The target was an HNH endonuclease.

Target sequence: MRIRSKKYLQTLRGAPCLVCGYGAEAHHIMFAEPNAMGMKVGDNWCVPLCHSCHMKLHHFGDERTWWDLEGIDPKEWAKKNWEKFNG

Starting minibinder sequence: MSEEELRRAEREVEEAARELGDAALEAFLRREDPEEVRERVYEEFRNLIRRKLAEFAGDPEKRERLREALFREAAALFDVVRRLERRLAQ

The predicted pose of the binder on its target:
């Protein structure tokens, strides 16, 4: 069962973007869980990413490589942040 | 880290990207599974990214300049791989 939490997502909105520090949106890490028919990535696998950086990621076209280029491990950040919220 | 070390790293990145593009072409011509070719090439370049950025961990200014070069080369390589896939793998 994949986690859905509007409350958690709200905590990420306006938080500092992991890349640039400006006000962010909640971004689901699309490679954090296996692709399953009709199943979306859980809300626990979100990171704060501003609109501009999200558009750069989207234009680049490969999310895994993009995060490596930014020097950020988004799954580790998401895991730690969810544990703080849920714990 | 010296300017010369950064130039060498940039040249190594450029050459590695070229070699990966050539390897992708050969794999597509051999009719290897296109998804497997793409994933292998991308993973090898990601390994290069991680190694190169780690080499400059103690010099943030040069690490940032190298990151910019890696962005350029990744975008170019991945575009080449996608174009080859469309042309050769149907």
């Amino acid at each position: 069962m994949r986690i859905r939490s509007k409350k958690y997502l709200q905590t990420l909105r306006g938080a500092p973007c992991l890349v640039c520090g400006y006000g962010a949106e909640a971004h689901h890490i699309m490679f954090a869980e296996p692709n399953a028919m009709g199943m979306k990535v859980g809300d626990n696998w979100c990171v704060p990413l501003c609109h501009s950086c999200h558009m750069k990621l989207h234009h680049f076209g490969d999310e895994r490589t993009w995060w490596d280029l930014e020097g950020i491990d988004p799954k580790e950040w998401a895991k730690k942040n969810w544990e703080k919220f849920n714990g | 880290m010296s300017e010369e070390e950064l130039r060498r790293a940039e040249r190594e990145v450029e050459e590695a990207a070229r070699e990966l593009g050539d390897a992708a072409l050969e794999a597509f011509l051999r009719r290897e599974d296109p998804e497997e070719v793409r994933e292998r090439v991308y993973e090898e370049f990601r390994n290069l990214i991680r190694r190169k950025l780690a080499e400059f961990a103690g010099d943030p200014e040069k690490r940032e300049r190298l990151r910019e070069a890696l962005f350029r080369e990744a975008a170019a390589l991945f575009d080449v791989v996608r174009r080859l896939e469309r042309r050769l793998a149907q």

All structures and outcomes described here were computed predictions, not measurements.

## Design 1

R50E/R67Q/L70Y underperformed the starting baseline in silico. Binder Arg50 had formed a salt bridge with target Asp68, Arg67 had hydrogen-bonded to the backbone of target Leu69, and Leu70 had grazed that leucine. The mutant could not be placed reliably. Glutamate may have repelled Asp68, but the three effects were not separable.

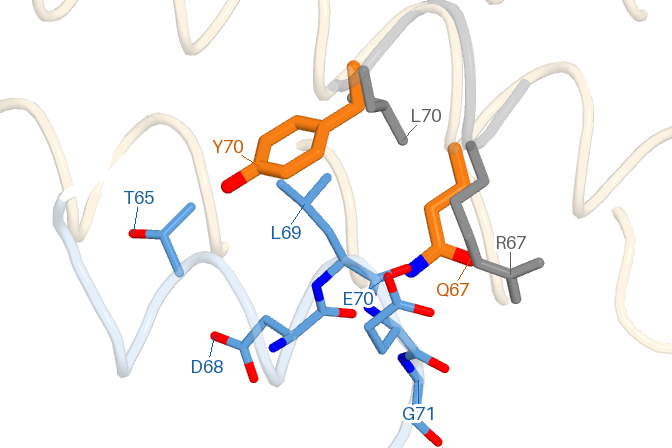
R67Q and L70Y overlaid on the baseline pose near target Asp68, Leu69 and Glu70, with old side chains gray, new ones orange and target residues blue. Throughout, dashed lines are the polar contacts of just the one model drawn; the text follows the consensus of the predictions, so the two can differ.

## Design 2

R46P/R50K/R82E was a poorer predicted binder than the baseline. Binder Arg46 and Arg50 had paired with target Asp62 and Asp68, respectively, while Arg82 had brushed target Phe60. No dependable binding mode emerged. Proline removed a positive charge and may also have distorted helix 2, although its share of the loss was unknown.

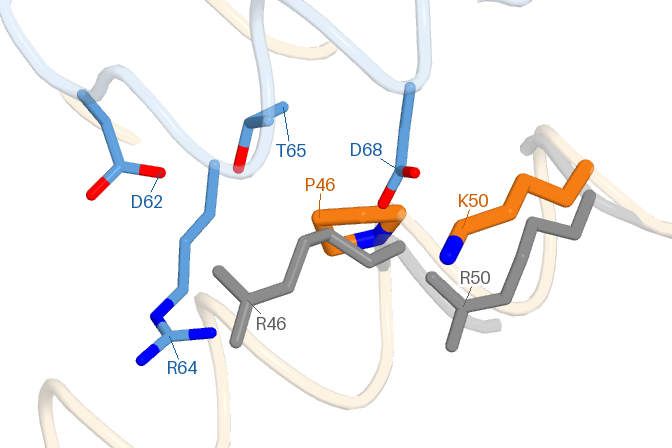
R46P and R50K superimposed on the baseline pose, with target Asp62, Arg64, Thr65 and Asp68.

## Design 3

R31G left predicted binding essentially unchanged and was not kept. Neither arginine nor glycine at this binder loop position made a persistent target contact, consistent with the neutral result.

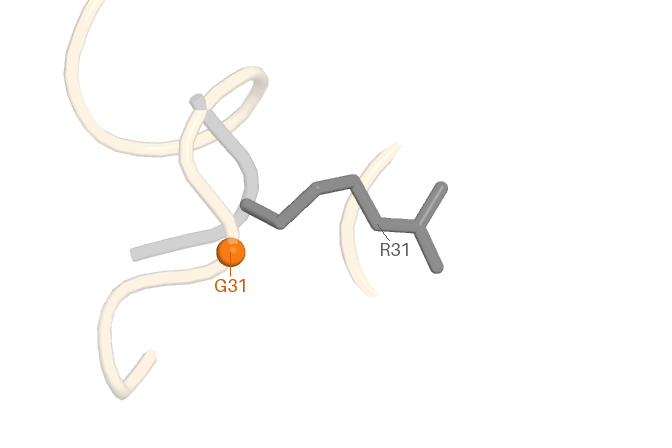
R31G, with no target residue near enough to be drawn.

## Design 4

Y42L/N47R outperformed the baseline in silico and replaced it. In binder helix 2, Tyr42 had rested against target Asp62, whereas Leu42 only skimmed Asp62 and Thr65. Position 47 made no lasting contact in either form. Binder Arg46 and Arg50 gained packing against target Asp68, and binder Phe78 exchanged target Thr65 for Gly61. The smaller leucine may have let the helices settle differently, but neither mutation was tested alone.

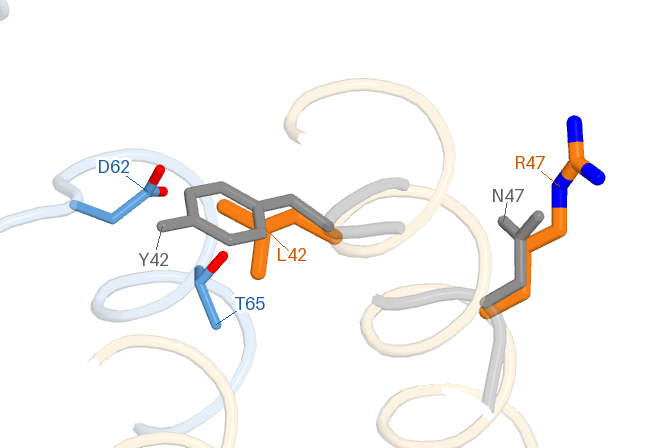
Y42L and N47R, shown with target Asp62 and Thr65.

## Design 5

L53M/L70V/A75V was predicted to weaken binding greatly and was discarded. The original binder residues had made only glancing contacts: Leu53 with target Asp68 and Leu69, Leu70 with Leu69, and Ala75 with Phe60. The mutant's placement was uncertain. Two β-branched valines, which suit helices poorly, may have disturbed helix 3.

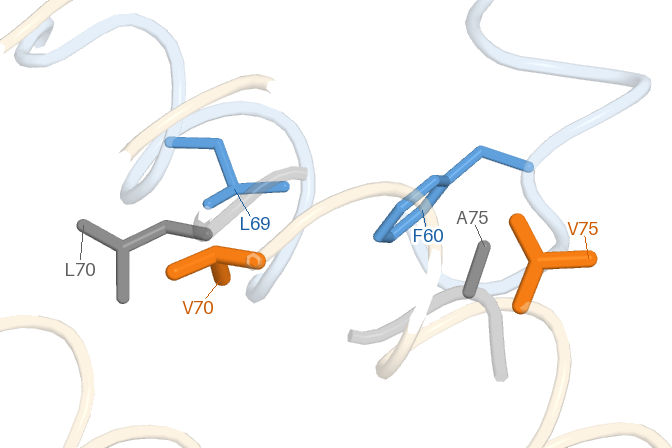
A75V and L70V beside target Phe60 and Leu69.

## Design 6

With A54R, the design performed on par with the baseline in silico, and the baseline was retained. This site in binder helix 2 had no sustained target contact, and the longer, charged side chain established none.

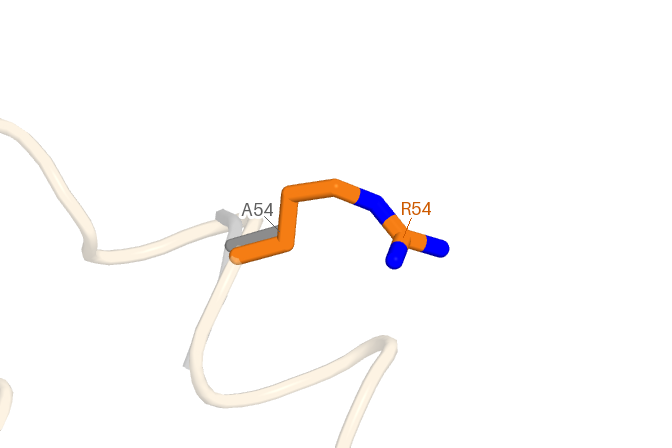
A54R, with no target residue within drawing range.

## Design 7

R67Y/L70R gave a far poorer predicted binder and was dropped. In binder helix 3, Arg67 had lain against target Leu69, with Leu70 at the edge of that contact. The new complex lacked a reliable arrangement. A charge replacing Leu70 may have upset hydrophobic packing, though the tyrosine could also have contributed.

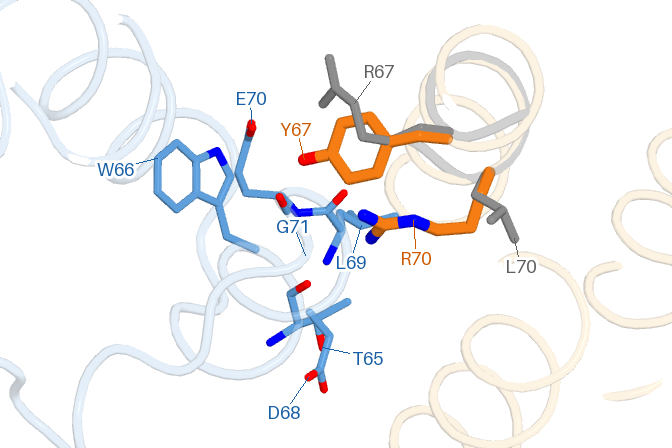
R67Y and L70R overlaid on the baseline pose near target Trp66, Asp68, Leu69 and Glu70.

## Design 8

F71R had little effect on the predicted stability of the complex and was not adopted. Binder Phe71, in helix 3, had packed against target Phe60, Trp66, Leu69 and Glu70. Arginine kept the Leu69 contact and formed a salt bridge with Glu70, which plausibly offset the lost aromatic packing.

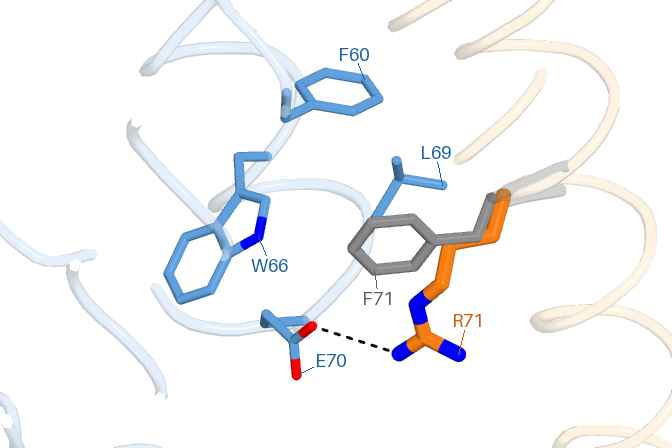
F71R among target Phe60, Trp66, Leu69 and Glu70.

## Design 9

L70S was predicted to destabilize the complex severely, so the baseline stood. Binder Leu70 had made only marginal contact with target Leu69, yet the serine mutant had no trustworthy pose. Direct contacts did not explain so large a loss. The leucine may instead have supported the binder's own helical packing, which a small polar residue would do poorly.

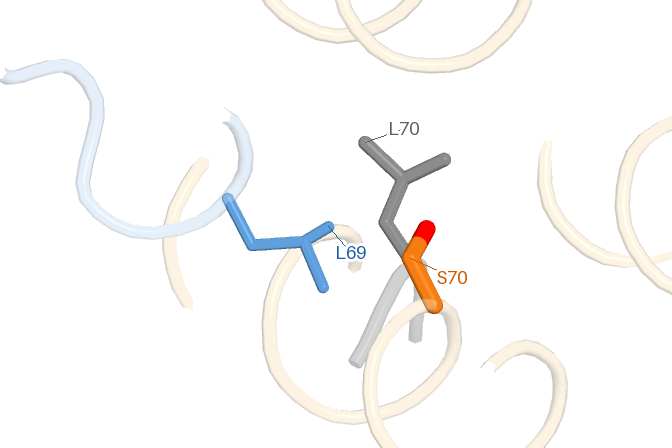
L70S next to target Leu69.

## Design 10

F78V was a far better predicted binder and became the baseline. In binder helix 3, Phe78 had contacted target Gly61 and Asp62. Valine retained both and also reached target Phe60, while binder Arg38 gained a salt bridge with Asp62. A compact hydrophobic side chain probably fitted this target loop better than a bulky ring, allowing helix 2 to engage it as well.

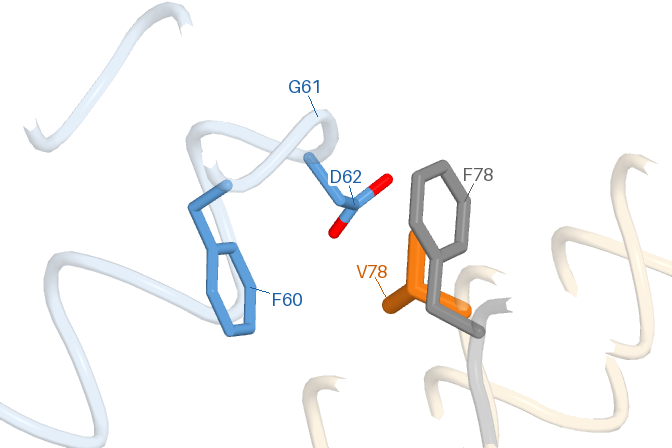
F78V facing target Phe60, Gly61 and Asp62.

## Design 11

I49V underperformed the new baseline in silico and was not kept. Both side chains packed against target Asp68 and Leu69 from binder helix 2. With the partners unchanged, the loss may have reflected looser packing by valine, which is one carbon smaller.

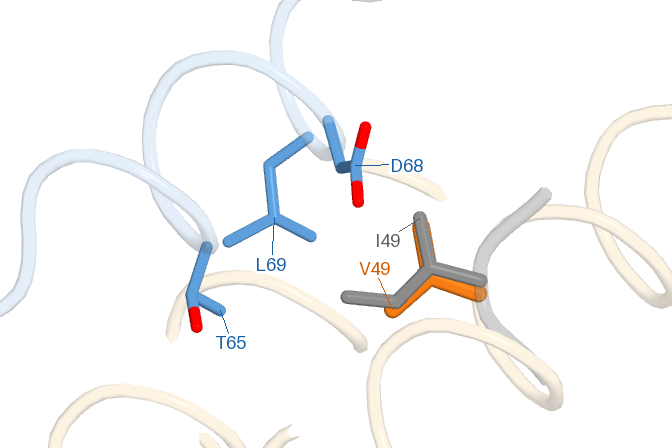
I49V with target Thr65, Asp68 and Leu69.

## Design 12

Predicted binding fell sharply with R46L/L70F/F71L, which was discarded. Binder Arg46 had bridged target Asp62 and Asp68 and hydrogen-bonded to Thr65, while binder Phe71 had covered target Phe60, Trp66 and Leu69. The mutant could not be positioned with confidence. Leucine could not supply the polar contacts of Arg46, but the sensitive binder Leu70 had also changed, leaving the cause unresolved.

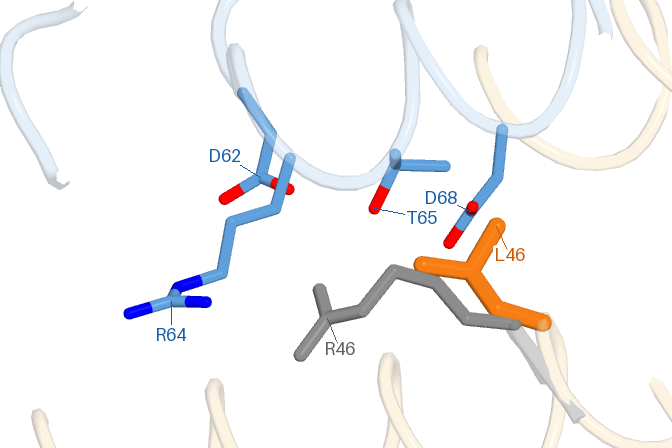
R46L superimposed on the baseline pose, with target Asp62, Arg64, Thr65 and Asp68.

## Design 13

R67L roughly matched the baseline in silico and was not carried forward. Leucine preserved packing against target Leu69 but gave up a salt bridge with target Glu70. Binder Arg38 also lost its bridge to target Asp62, and binder Phe71 lost target Phe60 and Trp66. The contacts did not explain why these losses cost so little.

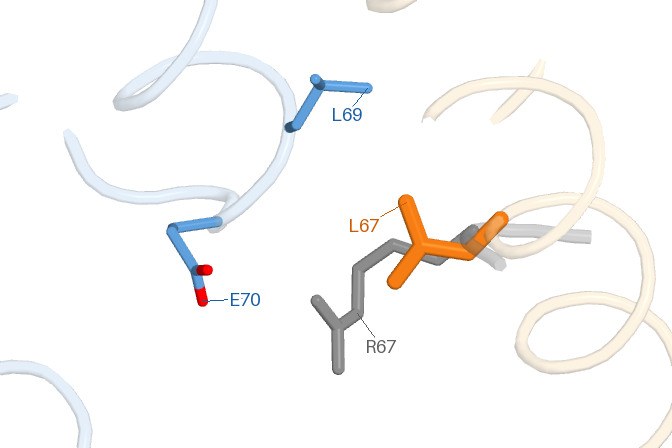
R67L near target Leu69 and Glu70.

## Design 14

R67K was predicted neither to strengthen nor to weaken binding appreciably, and arginine was retained. Lysine only brushed target Leu69 and Glu70, and the bridge from binder Arg38 to target Asp62 again disappeared. Together with R67L, this suggested that neither that bridge nor the one to Glu70 was essential.

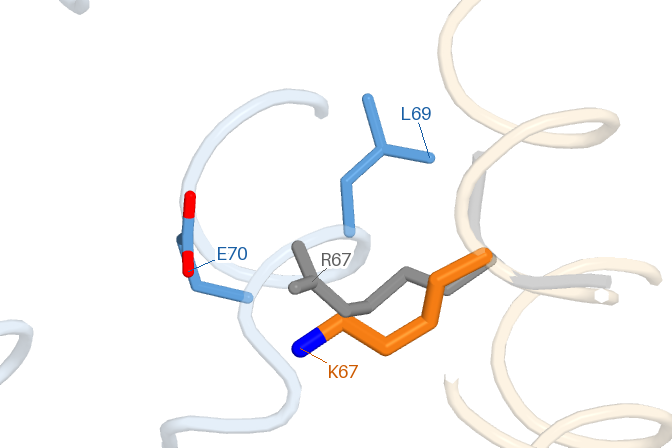
R67K alongside target Leu69 and Glu70.

## Design 15

R46T/F71V/R82T underperformed by a wide margin in silico and was dropped. Binder Thr46 lacked the salt bridges to target Asp62 and Asp68, Val71 merely grazed target Phe60, and Thr82 lost a faint contact with target Gly61. Binder Ile49 and Arg50 stopped packing against Asp68, although Arg50 gained a hydrogen bond to its backbone. The shorter side chains probably depleted the polar and hydrophobic parts of the interface together.

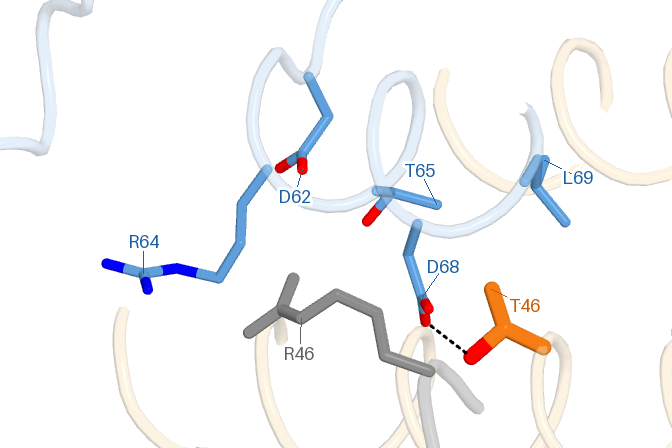
R46T with target Asp62, Arg64, Thr65, Asp68 and Leu69.

## Design 16

R8E/E19R/F71Y was predicted to strengthen binding and became the baseline. Binder Tyr71 packed against target Phe60, Trp66 and Leu69, as phenylalanine had, keeping an aromatic ring on this hydrophobic patch. Positions 8 and 19 in binder helix 1 made no consistent target contact before or after. The contacts did not reveal whether the added hydroxyl or the charge reversals produced the gain.

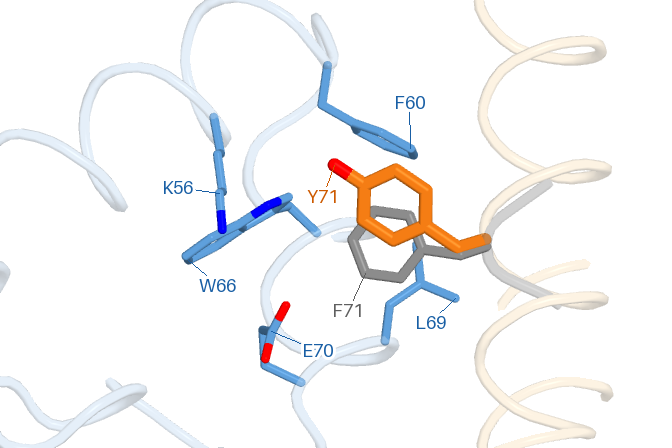
F71Y among target Lys56, Phe60, Trp66, Leu69 and Glu70.

## Design 17

L42H/R46H was a much poorer predicted binder and was not adopted. Binder Leu42 had rested on target Asp62, and binder Arg46 had engaged target Asp62, Thr65 and Asp68. No reliable complex was obtained. Histidine, shorter than arginine and mostly neutral, was unlikely to span both aspartates, though the change at position 42 may also have mattered.

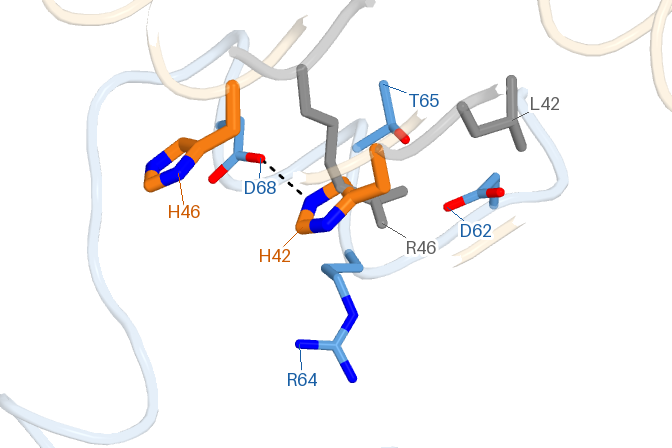
R46H and L42H overlaid on the baseline pose near target Asp62, Arg64, Thr65 and Asp68.

## Final design and target preferences

Design 16 was the best overall and a far better predicted binder than the start. It carried R8E/E19R/Y42L/N47R/F71Y/F78V.

Final sequence: MSEEELREAEREVEEAARRLGDAALEAFLRREDPEEVRERVLEEFRRLIRRKLAEFAGDPEKRERLREALYREAAALVDVVRRLERRLAQ

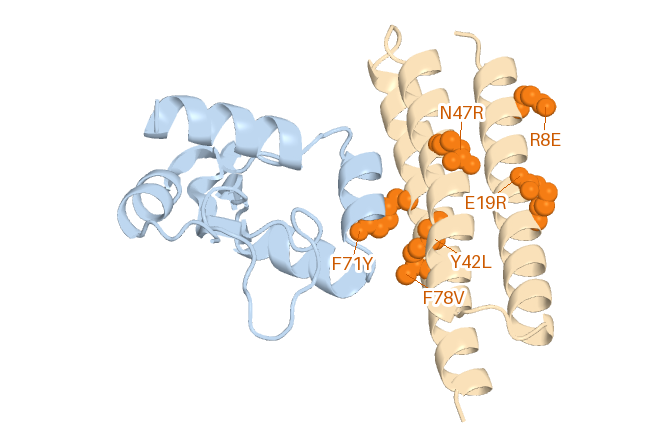
The final complex, with the target pale blue, the binder pale orange and side chains differing from the start as orange spheres.

The predictions favored long, positive side chains on binder helix 2, facing target Asp62 and Asp68. Binder Arg46 bridged both despite lying near target Arg64, flanked by binder Arg38 on Asp62 and Arg50 on Asp68. On the same helix, Leu42 lay against Asp62, and isoleucine was preferred to valine at position 49, against target Asp68 and Leu69.

On helix 3, the predictions favored hydrophobic side chains sized to the target surface. Binder Tyr71 covered target Phe60, Trp66 and Leu69, although arginine had been a tolerable substitute for Phe71. Small residues, binder Ala74, Ala75 and Val78, met target Phe60, and F78V gave the only gain traceable to one mutation. Position 67 accepted arginine, lysine or leucine.

The predictions disfavored a bulky phenylalanine at binder position 78 and every design that replaced binder Arg46 or Leu70. Arg46 was never mutated alone, whereas L70S by itself caused a large predicted loss, arguing for keeping that leucine even though it scarcely met the target.